The target was a bacterial pyrimidine/purine nucleoside phosphorylase, an enzyme that cleaves nucleosides into a free base and a sugar phosphate. Its binding site in these designs was a surface of β-strands bordered by loops.

Target sequence: MFKTNEYFDGKVKSIAFQTANGPATAGVMAAGDYEFGTSTIEYMTVTSGQMEVQLPGESVWNTYKPHETFIVGKNVKFKVKVQGDTSYICLYK

The binder was an 86-residue minibinder that met this site mainly through helix 1, helix 3 and an N-terminal loop.

Starting sequence: GPAPGGPPPGEGSPEDEKQNANLLKLQAAARASNPKEVRRFAREMLKAADPMEKIIIRNYARPVLRRLKERAEAEASGVSPPQQQQ

All structures and binding effects here are computed predictions, not experimental findings. Each mutant carried one edit to the best binder so far, called the reference.

The I56L form of the binder was predicted to grip the target far more tightly than the start. On helix 3, isoleucine had rested against target Y43, T69 and L91, with a backbone hydrogen bond to T69. Leucine kept only the packing on Y43 and T69. Elsewhere, binder P2 reached target Y7, and binder Y60 lost its backbone bond to target T69. These contacts do not explain so large a gain, though leucine, unbranched at its β-carbon, may have suited the helix better. This mutant became the reference.

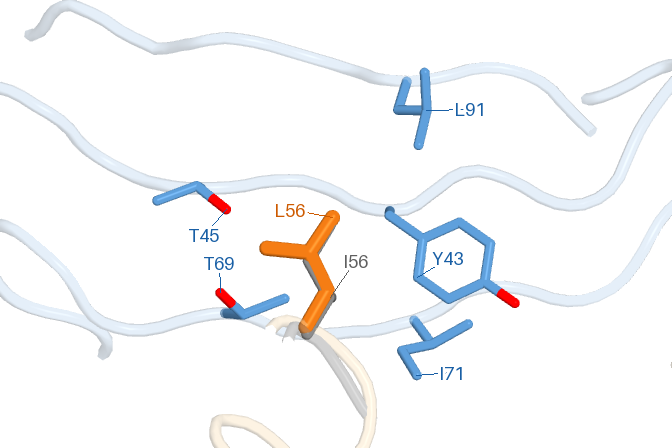
I56L beside target Y43, T69 and L91, with the old side chain gray, the new one orange and target residues blue. Only one of the repeated predictions is pictured each time, with dashes for its possible hydrogen bonds; the text counts only contacts that most of the models share.

When G12S was modeled, the complex was essentially unaffected. The loop glycine had only grazed target K74, whereas serine hydrogen-bonded to it, and binder P4 gained a backbone bond to target Y88. Such bonds may barely repay the cost of displacing water and ordering a loop. Glycine stayed.

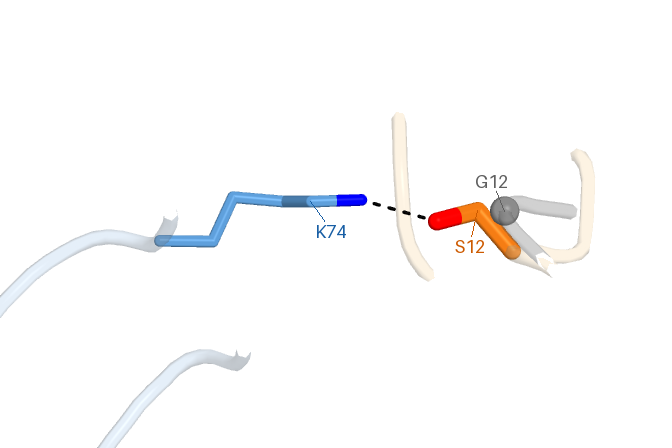
G12S beside target K74.

Computationally, the binder carrying Q27Y bound less favorably than the reference. The helix 1 glutamine had hydrogen-bonded to the backbone of target I71. Tyrosine did so too and leaned on target L55, but the binder shifted, and its D16 replaced its E17 in a salt bridge with target K74. The ring was probably too bulky for the original arrangement, and the edit was dropped.

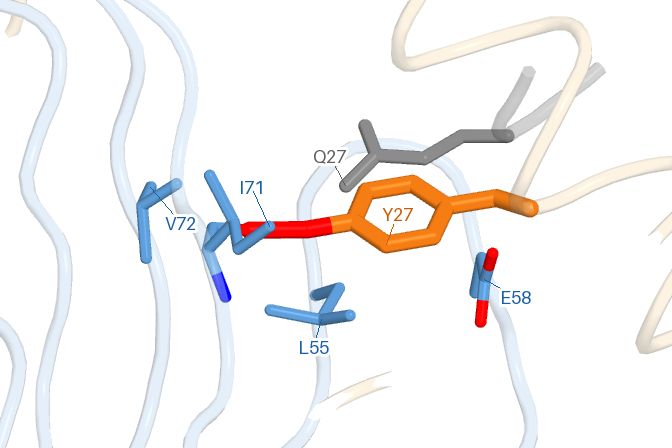
Q27Y with target L55, E58, I71 and V72.

Relative to the reference, D50N made the predicted interaction neither stronger nor weaker. This loop residue still touched target N21, but the neutral amide gave up a salt bridge to target K93, and binder E53 lost its hydrogen bond to target Y43. Neither link seemed essential. The reference stood.

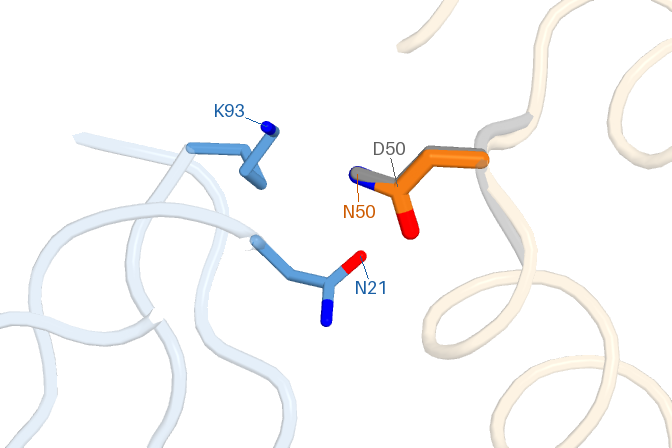
D50N with target N21 and K93.

The P2A mutant was expected to hold the target about as tightly as the reference, and was not kept. Packing at this loop position moved from target Y7 to Y92, while binder A3 and G5 gained backbone bonds to target E42 and N5, respectively. The N-terminus apparently had several similarly good resting places.

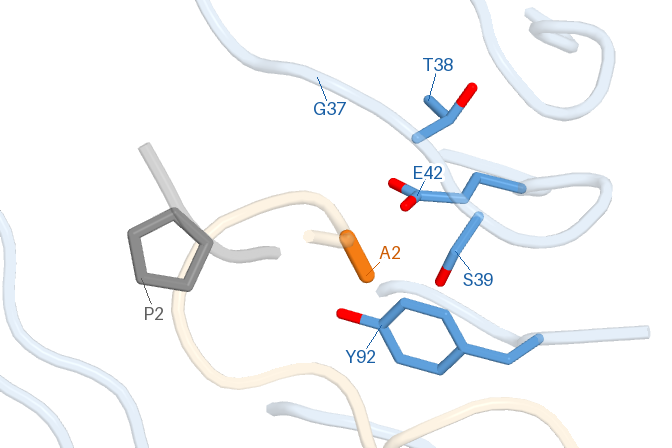
P2A near target E42 and Y92, with the old binder laid onto the new pose.

Modeling P7I left the complex about as stable as before. Proline had lain against target P23 and Y92, while isoleucine found no lasting partner, which suggests that this loop packing contributed little. Proline stayed.

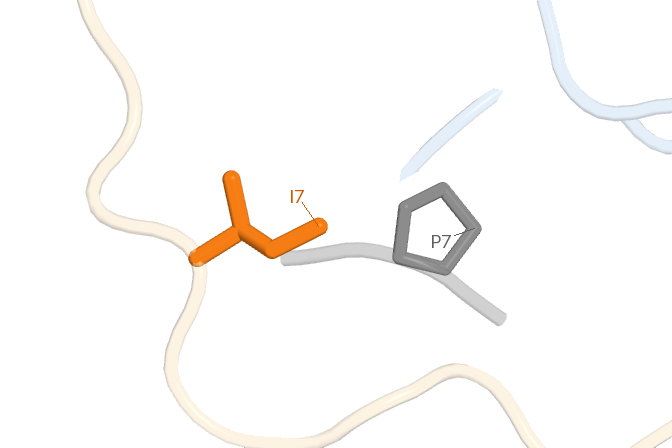
P7I, with the old binder laid onto the new pose and no target residue near enough to draw.

With P2I, computed binding was comparable to that of the reference, which stayed in place. Isoleucine left target Y7 for E35, F36 and K77. As with alanine, the loop seemed to exchange one modest contact surface for another.

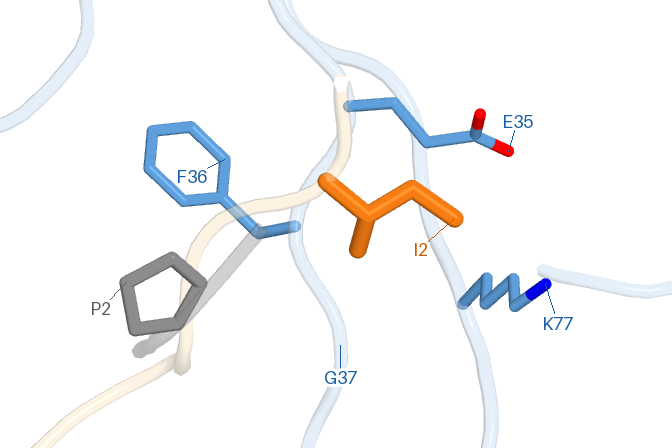
P2I near target E35, F36 and K77, with the old binder laid onto the new pose.

L23Y made the predicted interaction far weaker than the reference's. On helix 1, leucine had nestled against target I71 and V72. Tyrosine also reached target I41 and G73 and hydrogen-bonded to the I71 backbone. However, binder Q27 lost its own bond to that backbone and turned to target E58, and binder Q19 and N20 came off target I41. The larger residue probably gained contacts at its neighbors' expense, so leucine stayed.

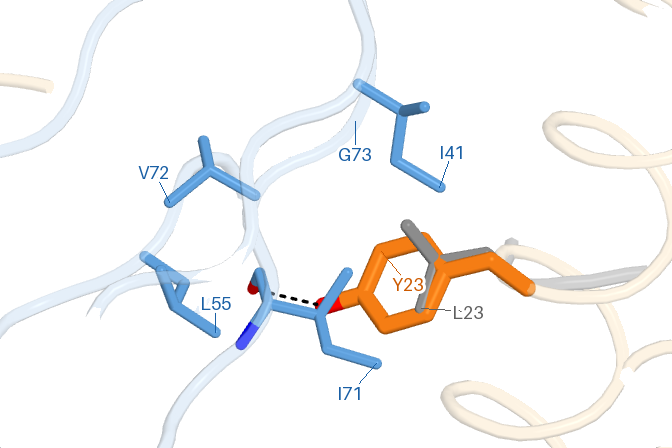
L23Y among target I41, I71, V72 and G73.

The Q27I form was predicted to grip far less tightly than the reference. Isoleucine touched target I71, but a hydrocarbon side chain cannot hydrogen-bond to a backbone. The binder moved, separating its P9, E17 and Q19 from target S39, K74 and I41, respectively. Glutamine, which was retained, may have helped hold helix 1 in register.

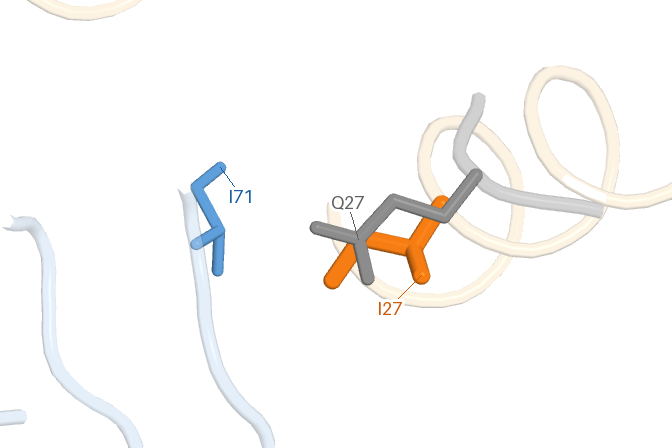
Q27I beside target I71, with the old binder laid onto the new pose.

When Q19I was modeled, the complex was stabilized. Both residues packed from helix 1 against target I41, but isoleucine offered a wholly nonpolar surface, plausibly a better match. Binder D16 also reached target K93, and binder N59 gained hydrogen bonds to target T69 and the H67 backbone. This mutant, carrying I56L and Q19I, became the reference.

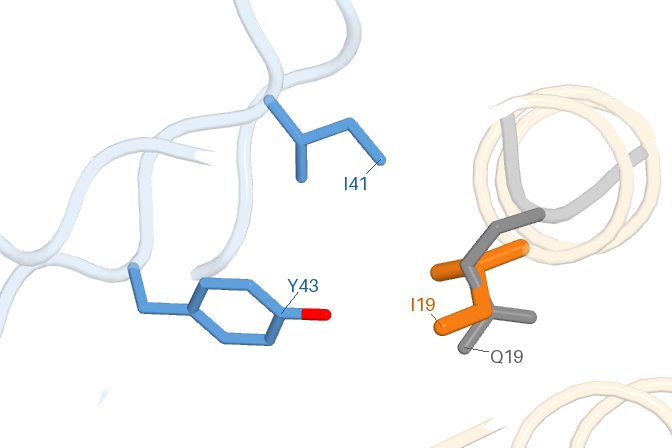
Q19I with target I41 and Y43.

Computationally, the binder carrying E17R bound far less favorably than the new reference. The helix 1 glutamate had formed a salt bridge with target K74, whereas arginine made no stable contact. The binder shifted, and its P7, P9 and D16 lost contacts, although its M52 and L56 reached target L91. Turning charge attraction into repulsion was the likely cause, and the edit was discarded.

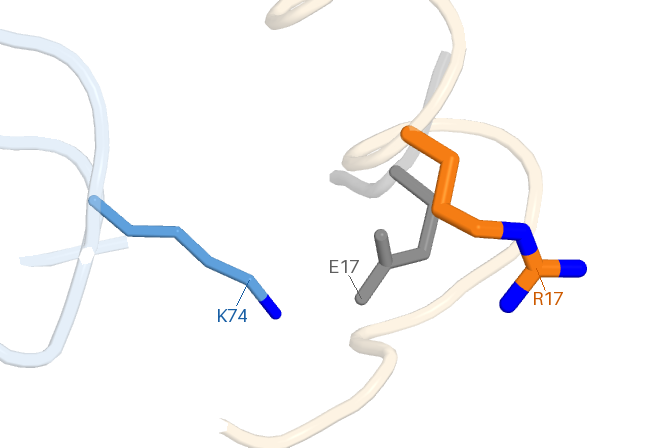
E17R beside target K74.

Relative to the reference, S77L left the predicted interaction much the same. Neither residue at this helix 3 position engaged the target steadily, so leucine presumably had nothing there to bury itself against. Serine stayed.

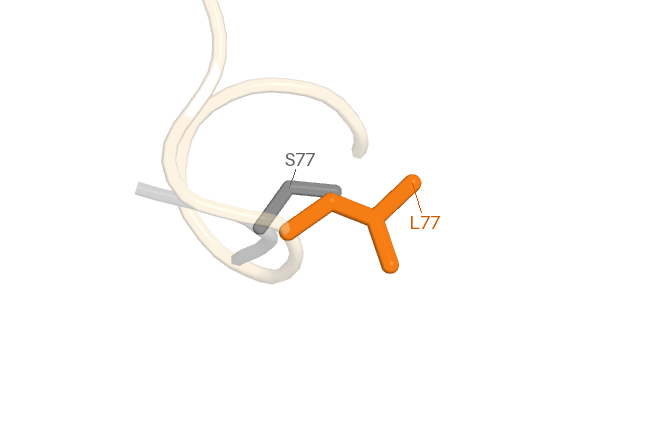
S77L, with no target residue near enough to draw.

Q27I, now made in the reference containing Q19I, was again predicted to loosen the grip greatly and was dropped. Isoleucine lost the bond to the target I71 backbone and lay against target E58, which binder R31 no longer touched. The missing hydrogen bond was common to both Q27I mutants, making it the likeliest explanation.

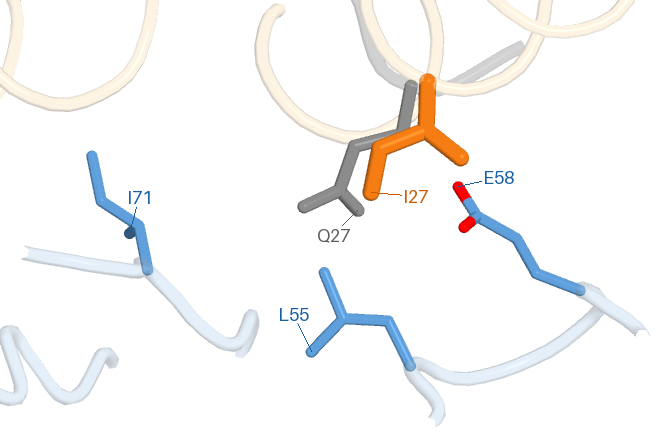
Q27I with target L55, E58 and I71.

When E53D was modeled, the complex was destabilized. The helix 3 glutamate had packed against target Y43 and K93 and hydrogen-bonded to Y43. The shorter aspartate made only a salt bridge to K93, while binder D16 left that lysine and binder N59 lost its hydrogen bonds. Since D50N had broken the Y43 hydrogen bond without penalty, the lost packing or these secondary changes probably mattered more. Glutamate stayed.

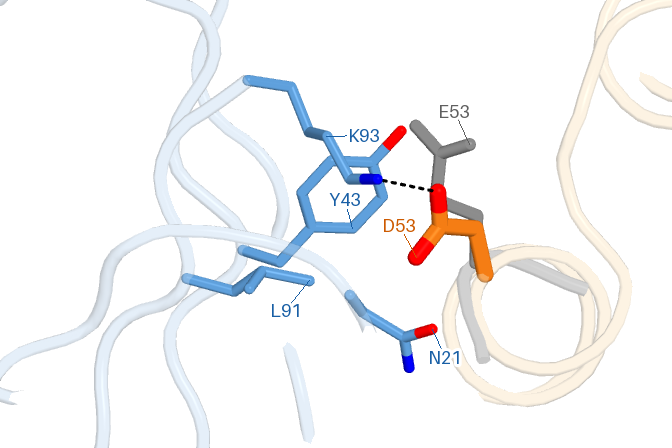
E53D with target Y43 and K93.

The binder carrying R67K was computed to bind comparably to the reference. The helix 3 arginine had touched and hydrogen-bonded to target N62, which lysine scarcely reached. That contact appeared dispensable, but the edit brought no gain and was not adopted.

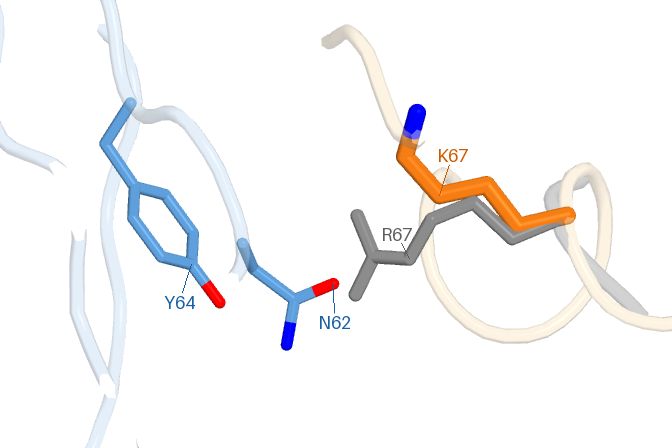
R67K near target N62 and Y64.

P2A, repeated in the current reference, made the predicted interaction neither stronger nor weaker. Proline had only brushed target G37, E42 and Y92, and alanine settled on target Y7. This again suggested an adaptable N-terminus, and proline stayed.

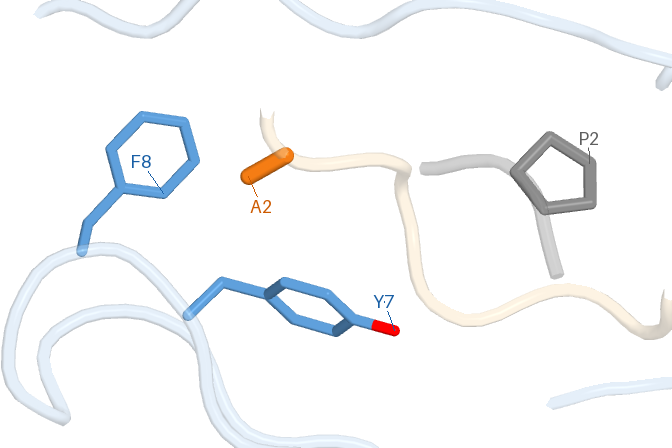
P2A near target Y7 and F8, with the old binder laid onto the new pose.

The M52I form was predicted to grip about as tightly as the reference, and was not carried forward. Both side chains rested on target N21 from helix 3, so this spot seemed to accept either nonpolar shape.

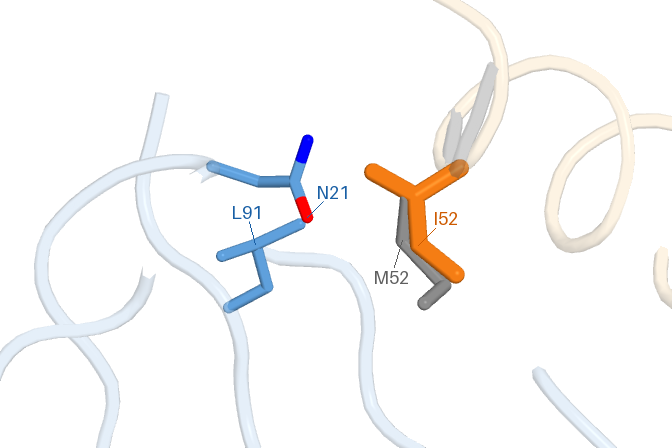
M52I with target N21 and L91.

The best design overall carried I56L and Q19I. It was predicted to bind far better than the start, with a confidently modeled interface.

Final sequence: GPAPGGPPPGEGSPEDEKINANLLKLQAAARASNPKEVRRFAREMLKAADPMEKILIRNYARPVLRRLKERAEAEASGVSPPQQQQ

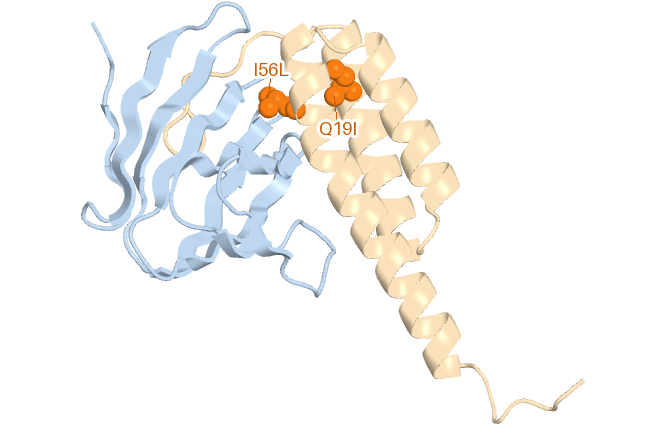
The final complex, with the target pale blue, the binder pale orange and binder I19 and L56 as orange spheres.

Taken together, the predictions favored a binder that covered the target's nonpolar surface with aliphatic side chains: leucine at binder position 56 against target Y43 and T69, isoleucine at 19 against target I41, and leucine at 23 against target I71 and V72. Around these, they favored well-placed polar groups: binder Q27 bonding to the target I71 backbone, binder E17 pairing with target K74, and binder E53 long enough to reach target Y43. They argued against tyrosine at binder positions 23 and 27, isoleucine at 27, a positive charge at 17 and a shorter acid at 53. Edits in the binder's N-terminal loop and at positions 50, 52, 67 and 77 made little predicted difference, even when they added or removed contacts.